# Annotated mutants of a nanobody against the N-terminal domain of a Lentzea jiangxiensis primase/polymerase

The target is the N-terminal bifunctional DNA primase/polymerase domain from Lentzea jiangxiensis.

Target sequence: MHGDPRPAGRSARWYSTVMGWRTDADESGGRLLLGRGIVAIDVPASWAPAVRATLERVERCTPALLLATTEPRVVFLAEADTSVLGQFQLPVGARFLTAPTMLRLPLASTAEQGGTIWYCPPDPAHRWLFPAGAVLQAVESAAAGGDASARPRRAGNSLFIG

Starting nanobody, with each chain numbered sequentially from its first residue: QVQLVESGGGLVQAGGSLRLSCAASGRTSSINAMGWFRQAQGKEREFVATIDLSDGYTYYTNSVKGRFTISRDDATNTVYLQMNSLKPEDTAIYYCAASTSPYLGLLGNIEDYGYWGQGTQVTVSS

Structure prediction before any mutation:
Amino acid sequence: MHGDPRPAGRSARWYSTVMGWRTDADESGGRLLLGRGIVAIDVPASWAPAVRATLERVERCTPALLLATTEPRVVFLAEADTSVLGQFQLPVGARFLTAPTMLRLPLASTAEQGGTIWYCPPDPAHRWLFPAGAVLQAVESAAAGGDASARPRRAGNSLFIG
Amino acid sequence: QVQLVESGGGLVQAGGSLRLSCAASGRTSSINAMGWFRQAQGKEREFVATIDLSDGYTYYTNSVKGRFTISRDDATNTVYLQMNSLKPEDTAIYYCAASTSPYLGLLGNIEDYGYWGQGTQVTVSS
């Protein structure tokens, strides 16, 4: 598929100055601070290829992080839109993330230590994020292809939105 | 199988200091993050501070930055919250929390914290 060097981390300053993201960093690592229109959708890593394929029918995939744990996760960054401002449903296995959640960013100095790498790396030439609604739709399609019986259960009030 | 025990709460005048402690026991090697949340009377529990035990990164809610410091002692599996320049608005029950989630990088999200202490009251008089 692609030539396969592992996607490189960047400096914390690069994320804030080049991508315009809210970050916080010290000598131990760097974090993306969700908020100010940036949200994320967390899915099992097994769903990620289908989500990516769906988004890439439109254009280059929104930045997404791979959390390399024993149960790997992929976290797709998105721009908040009306799809996530009220009640909405998520397939079982997915999580919606918003402020005050922070996400570990791959840094060049710590990339091999942190267990977090870019699944879909940010592109400074295309700095916008997919709308949350588009990512949610891709996630729903990926979940349906895997297990249609996995229906969301967290209906109700705004507490559903992190 | 993780138990958290807080201590150090009490009554203090505005401008004073307190240090909270949280000792973790049980399967502590599975803990990926520890933090402090607080709940004032009539309000929902809110994030205060957290430390990522994998790399030592600390994060604070804005209203406590510069006044509160979270730290850890790995030898005793204890996390501390040093609270300086206390204000009446800091009055709350303070809860220690721990996350054993198999993935990292999601700090400050209350849903990631599966283990909770019983809470310790902090009261700041004006």

Structures and outcomes alike are computed: the effect of each sequence change is inferred from how a structure prediction model rates the interface, not from a measurement.

1. The first mutant carries Y103M and L106Q, both in CDR3 of the starting design, which serves as the first working design. It is predicted to destabilize the complex, so the working design stays unchanged. Before replacement, binder Tyr103 packs against target Leu67, Arg73 and Arg95 and hydrogen-bonds to Arg95, while binder Leu106 sits against target Leu97, Thr101 and Leu103. Neither new side chain is placed with confidence. Polar glutamine probably suits this largely nonpolar patch less well than leucine, but the pair does not separate the two effects.

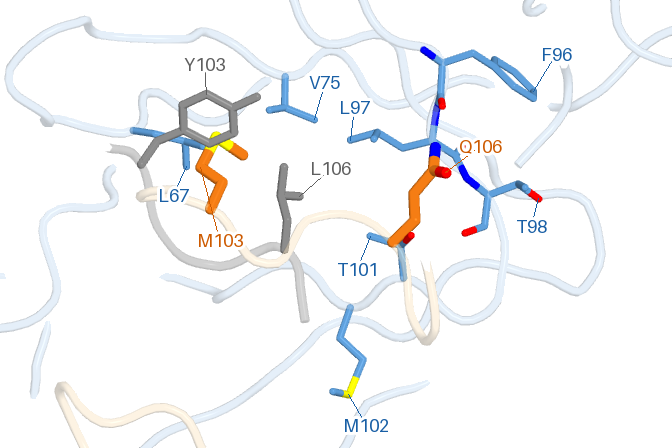
Y103M and L106Q laid onto the earlier design's pose, with old side chains in gray, new ones in orange and target residues, including Leu67, Leu97, Thr101 and Met102, in blue. These views use one predicted model apiece and draw its polar contacts as dashes; only those that persist from model to model count as bonds in the text.

2. Y103R and L104F, again in CDR3, make up the next mutant. It underperforms the working design in silico and is not carried forward. Tyr103 has the contacts just described; binder Leu104 only grazes target Thr69 and Arg104. The model gives no reliable position for either replacement. Arginine at 103 would bring positive charge near target Arg73 and Arg95, a likely handicap, although L104F may also contribute.

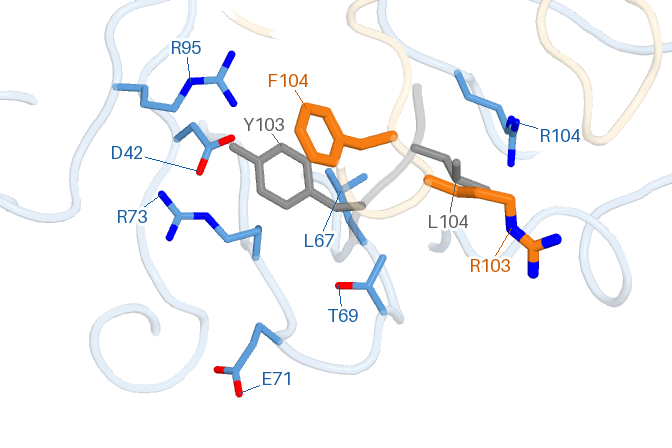
Y103R and L104F laid onto the earlier design's pose, near target Leu67, Thr69, Arg73, Arg95 and Arg104.

3. Y57V changes a single CDR2 residue. The mutant is predicted to destabilize the complex, and the working design stands. Binder Tyr57 hydrogen-bonds to target Asp24 and packs across Asp24, Ala25, Asp26, Arg31 and Met102. Valine's placement is uncertain, so its new contacts cannot be read. It has neither an aromatic ring nor a hydroxyl, which probably accounts for the loss.

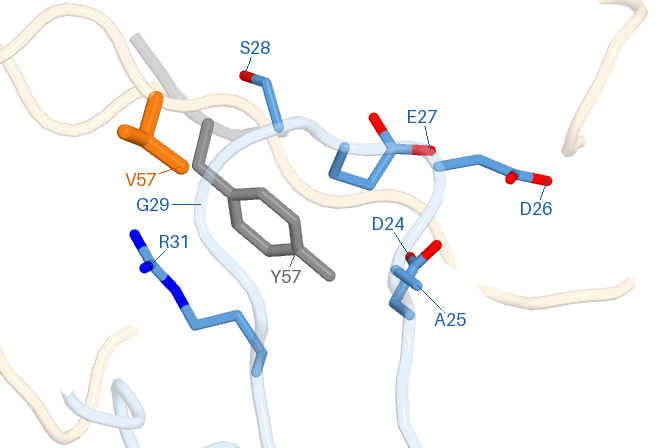
Y57V beside target Asp24, Ala25, Asp26 and Arg31.

4. The next mutant combines Y57S in CDR2 with L104G in CDR3. In silico it too falls short of the working design, which is kept. Tyr57 starts with the same broad contacts, and Leu104 with its slight ones; the model is unsure where either replacement lies. Serine keeps a hydroxyl but loses the ring, so a hydroxyl alone may not be enough at 57. The accompanying glycine keeps that inference tentative.

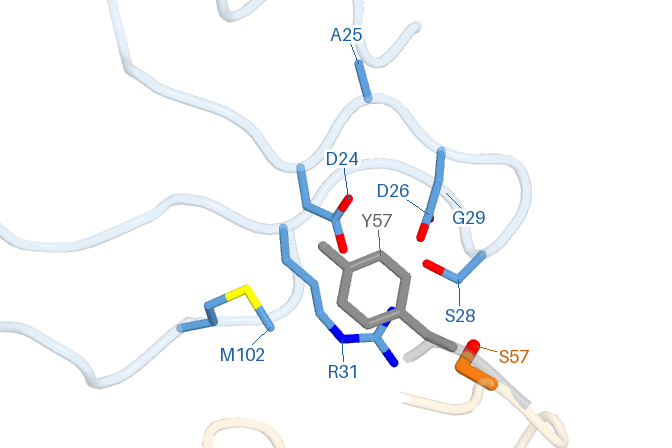
Y57S beside target Asp24, Asp26, Arg31 and Met102.

5. Y57R is paired here with L104D. The mutant is predicted to destabilize the complex, leaving the working design in place. Arginine might look attractive at 57, since target Asp24 and Asp26 are both acidic. Yet neither it nor Asp104 is confidently positioned, and no replacement contact can be claimed. The result is consistent with a need for tyrosine's aromatic surface at 57, though L104D could share the blame.

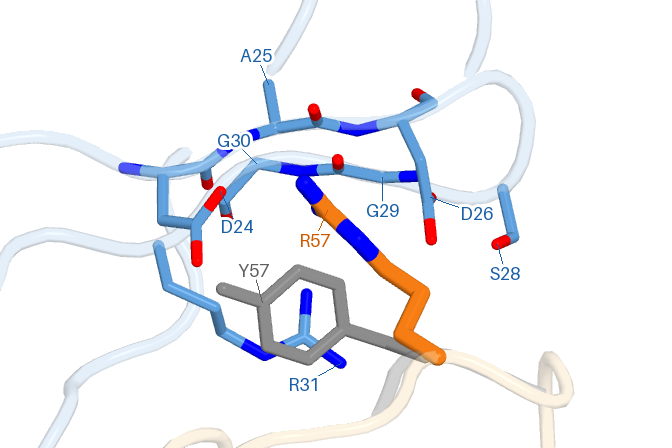
Y57R laid onto the earlier design's pose, near target Asp24, Ala25, Asp26 and Arg31.

6. L53W enlarges a nonpolar side chain in CDR2. Predicted stability is essentially unchanged, and the replacement is not carried forward. Binder Leu53 makes no lasting contact with the target, and neither does Trp53. A larger aromatic side chain has little to offer where it finds no target surface, which probably explains the neutral result.

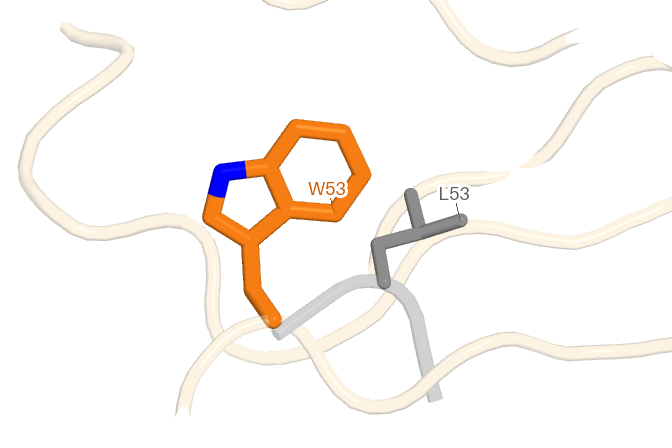
L53W, with no target residue close enough to be drawn.

7. L104T and L106I are two CDR3 replacements made together. This mutant outperforms the working design in silico and becomes the new working design. Binder residue 104 moves from slight contact to a hydrogen bond between its backbone and target Arg104. Residue 106 gives up Leu97 and Thr101, keeps Leu103 and gains Leu67. Elsewhere, binder Phe47, in the framework, and Tyr59, in CDR2, both pack on target Pro100, and the Tyr59 side chain hydrogen-bonds to that proline's backbone. Tyr57 loses Asp26, and Tyr103 loses Leu67. Isoleucine preserves the nonpolar character that suits these leucines, but the gain belongs to the pair.

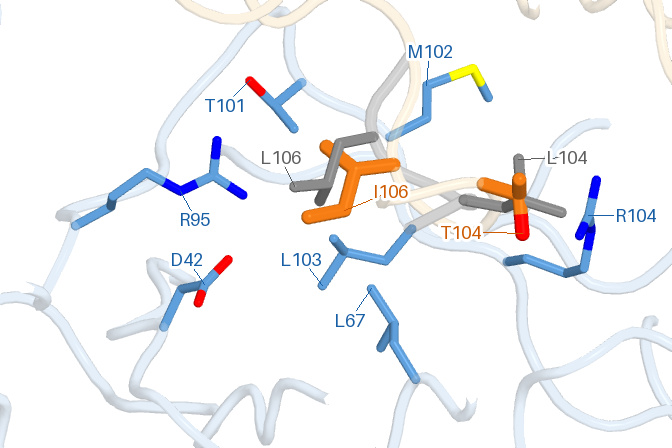
L106I and L104T near target Leu67, Thr101, Leu103 and Arg104.

8. Y103F and I106F put two phenylalanines in CDR3. The mutant is predicted to destabilize the complex strongly, so neither replacement is kept. In the working design, Tyr103 packs on target Arg73 and Arg95, and Ile106 on Leu67 and Leu103. The model commits to no position for either phenylalanine. At 103 the ring survives but the hydroxyl goes; at 106 the side chain becomes bulkier. Either change could hurt, and this mutant cannot say which does.

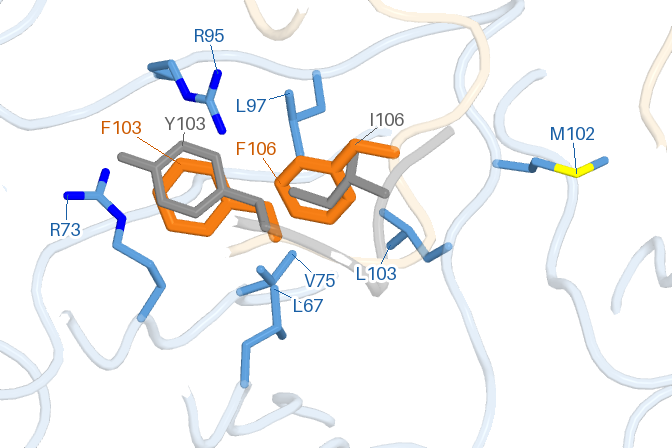
I106F and Y103F near target Leu67, Arg73, Arg95 and Leu103.

9. Y57K returns to CDR2 with a single replacement. It underperforms the working design by a wide margin in silico and is dropped. Here Tyr57 hydrogen-bonds to target Asp24 and packs on Asp24, Arg31 and Met102. Lysine could in principle attract the nearby aspartate, but its pose is not predicted with confidence. As with valine, the likely cost is the lost aromatic ring, which positive charge does not appear to replace.

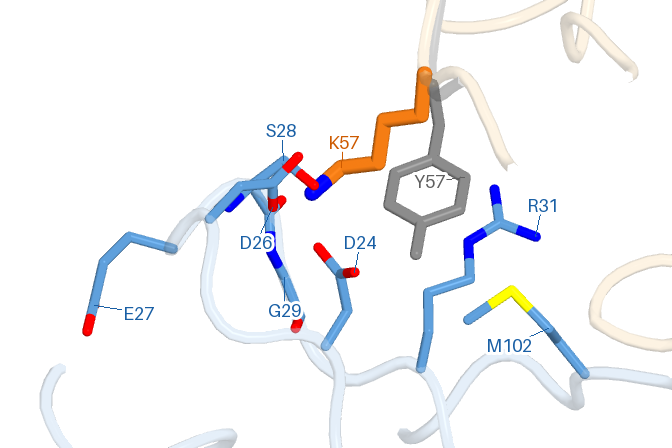
Y57K laid onto the earlier design's pose, near target Asp24, Asp26, Arg31 and Met102.

10. D55N in CDR2 is combined with T104H in CDR3. The complex is predicted to be strongly destabilized, and the working design remains as it was. Binder Asp55 forms salt bridges with target Arg31 and Arg104, while the backbone of Thr104 hydrogen-bonds to Arg104. Both new residues lack a dependable placement. Asparagine has no negative charge to pair with the arginines, a plausible source of the loss, but T104H is not ruled out.

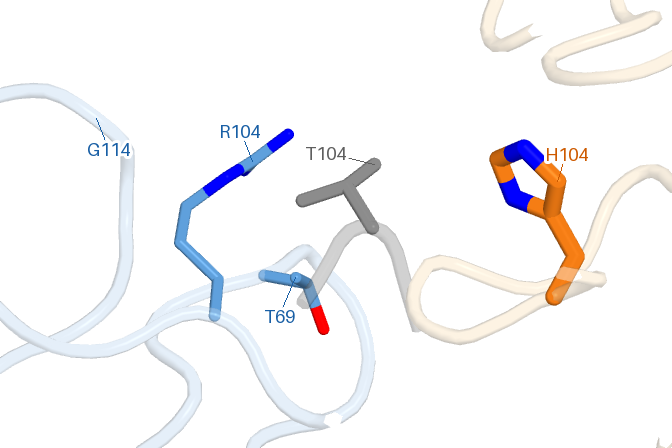
T104H laid onto the earlier design's pose, near target Thr69, Arg104 and Gly114.

11. The next mutant joins Y59N in CDR2 to G108A in CDR3. It falls far below the working design in silico and is set aside. Tyr59 packs on target Pro100 and Met102 and hydrogen-bonds to the Pro100 backbone; binder Gly108 has only marginal contact with Pro100 and Thr101. The replacements have no well-defined positions. Asparagine offers far less nonpolar surface than tyrosine, which probably matters here, although the two effects remain entangled.

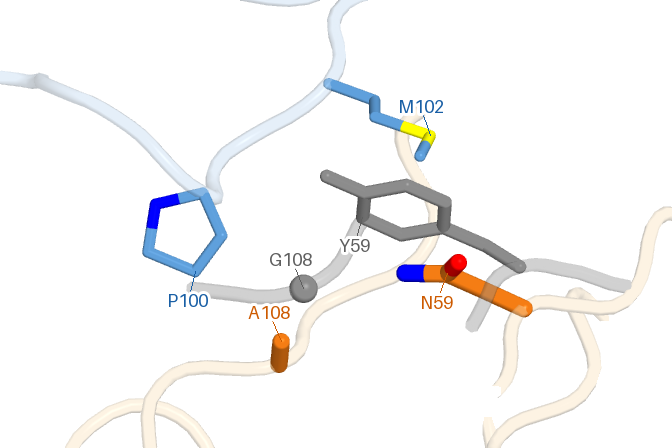
Y59N and G108A near target Pro100 and Met102.

12. P102E is a single CDR3 replacement. The mutant is predicted to stabilize the complex and becomes the working design. Binder Pro102 had a backbone hydrogen bond to target Thr69 and packed on Glu71; Glu102 instead hydrogen-bonds to Thr70, despite lying near the like-charged Glu71. Tyr59 gains packing on Leu33 but loses its contacts with Pro100, and Thr104 loses its backbone hydrogen bond to Arg104. Glutamate's polar side chain may suit the threonine-containing loop, enough to offset these losses.

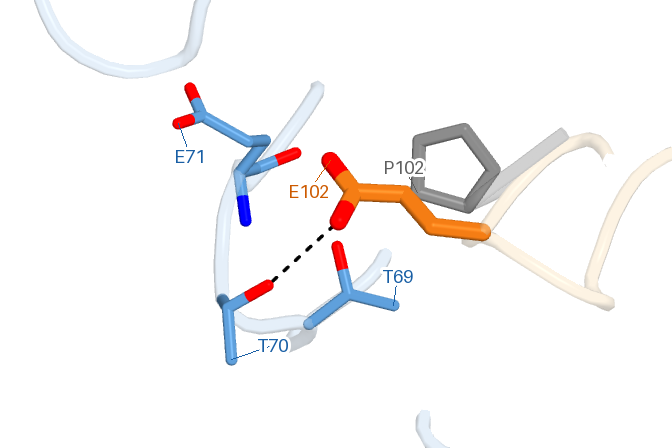
P102E beside target Thr69, Thr70 and Glu71.

13. S29F in CDR1 accompanies G105A in CDR3. This mutant outperforms the working design in silico, and both replacements are carried forward. Residue 29 has no steady target contact before or after. Ala105 keeps the backbone-to-backbone hydrogen bond that Gly105 made with target Arg104. Nearby, the Tyr103 side chain gains a hydrogen bond to the backbone of Glu71 but no longer packs on Arg95. The contacts do not settle which replacement helps; alanine is at least small enough to leave the backbone pairing intact.

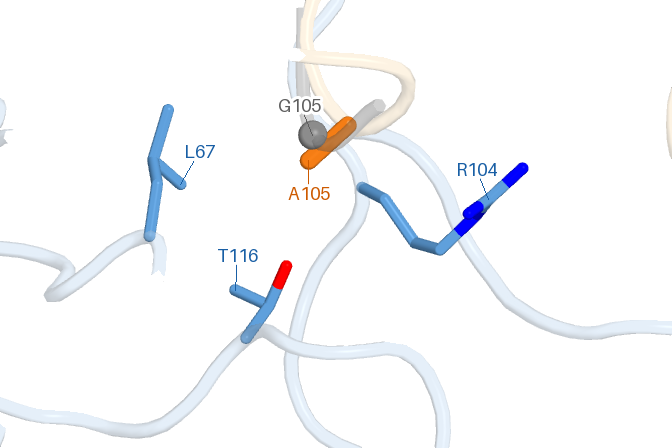
G105A near target Leu67, Arg104 and Thr116.

14. I110E places a charged residue in CDR3. The mutant is predicted to destabilize the complex strongly and is not kept. Neither Ile110 nor Glu110 has a steady target contact. Binder Glu102 gains packing on Thr70 and a side-chain hydrogen bond to its backbone, while Tyr103 loses Leu67. These small shifts do not explain so large a drop. Swapping a nonpolar side chain for a charged one may disturb the binder itself, but the contacts cannot confirm that.

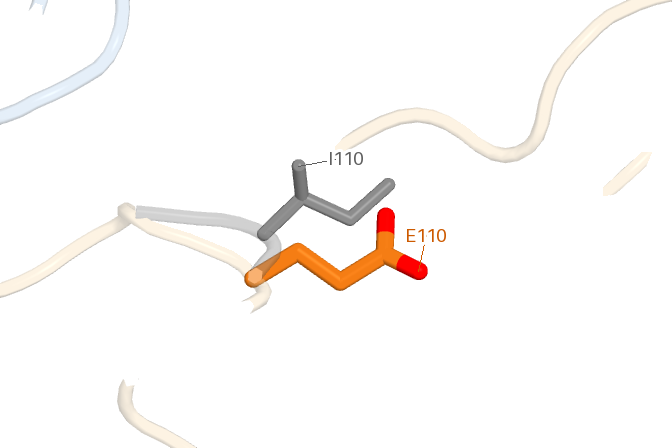
I110E, with no target residue close enough to be drawn.

15. L53W and I110E are made together on the same working design. The mutant underperforms it by a wide margin in silico, so the working design stays. Trp53 still finds no steady target contact, Glu110 just reaches target Phe160, and Glu102 gains a side-chain hydrogen bond to the Thr70 backbone. The outcome matches that of I110E alone, suggesting that Trp53 does not compensate for the charge at 110.

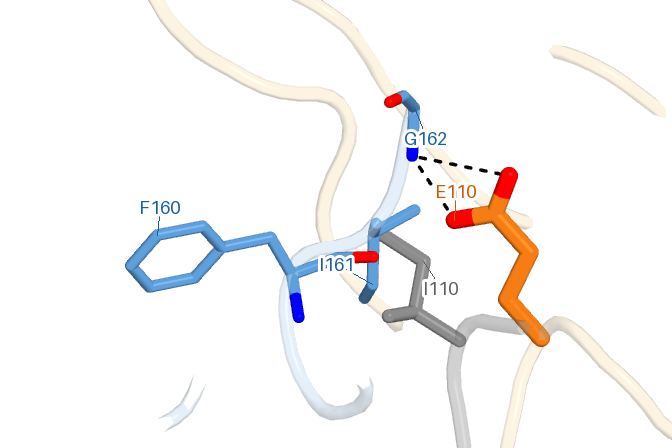
I110E near target Phe160, Ile161 and Gly162.

The overall best is the mutant from paragraph 13, carrying S29F, P102E, L104T, G105A and L106I, and it is predicted to be far better than the start: QVQLVESGGGLVQAGGSLRLSCAASGRTFSINAMGWFRQAQGKEREFVATIDLSDGYTYYTNSVKGRFTISRDDATNTVYLQMNSLKPEDTAIYYCAASTSEYTAILGNIEDYGYWGQGTQVTVSS

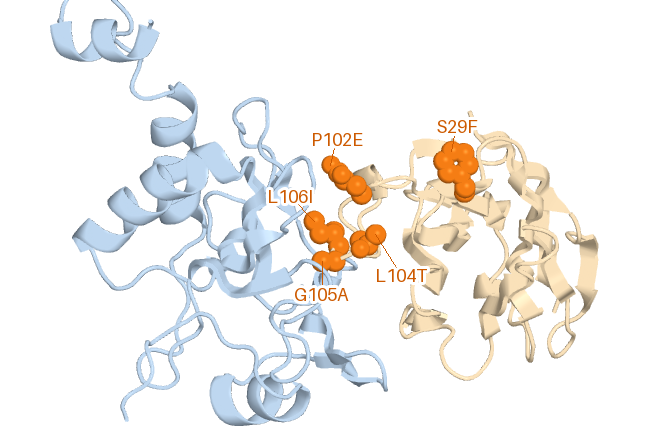
The whole final complex, with the target in pale blue, the binder in pale orange and the side chains that differ from the start as orange spheres.

What this target wants from a binder, as the predictions see it, is a mix of acidic, aromatic and compact nonpolar side chains. Target Arg31 and Arg104 favor acids at binder positions 52 and 55, and Arg95 pairs with Asp112. Asp52 and Asp112 were never varied, and D55N was tested only in a pair.

Position 57 carries the clearest lesson. Tyrosine is favored beside Asp24, Arg31 and Met102; valine and lysine each fail alone, and serine and arginine fail in pairs. Tyrosine also looks preferable at 59 and 103, though every replacement there came with another.

At 106, the predictions favor isoleucine against Leu67 and Leu103, over polar glutamine or bulky phenylalanine, again on paired evidence. Glutamate at 102 is favored on its own, near Thr70. Threonine at 104 and alanine at 105 belong to improved pairs, so their separate value is unknown, as is that of Phe29.

The predictions advise against giving up the aromatic ring at 57 or placing a negative charge at 110, even though 110 has little target contact. Tryptophan at 53 brings no predicted benefit.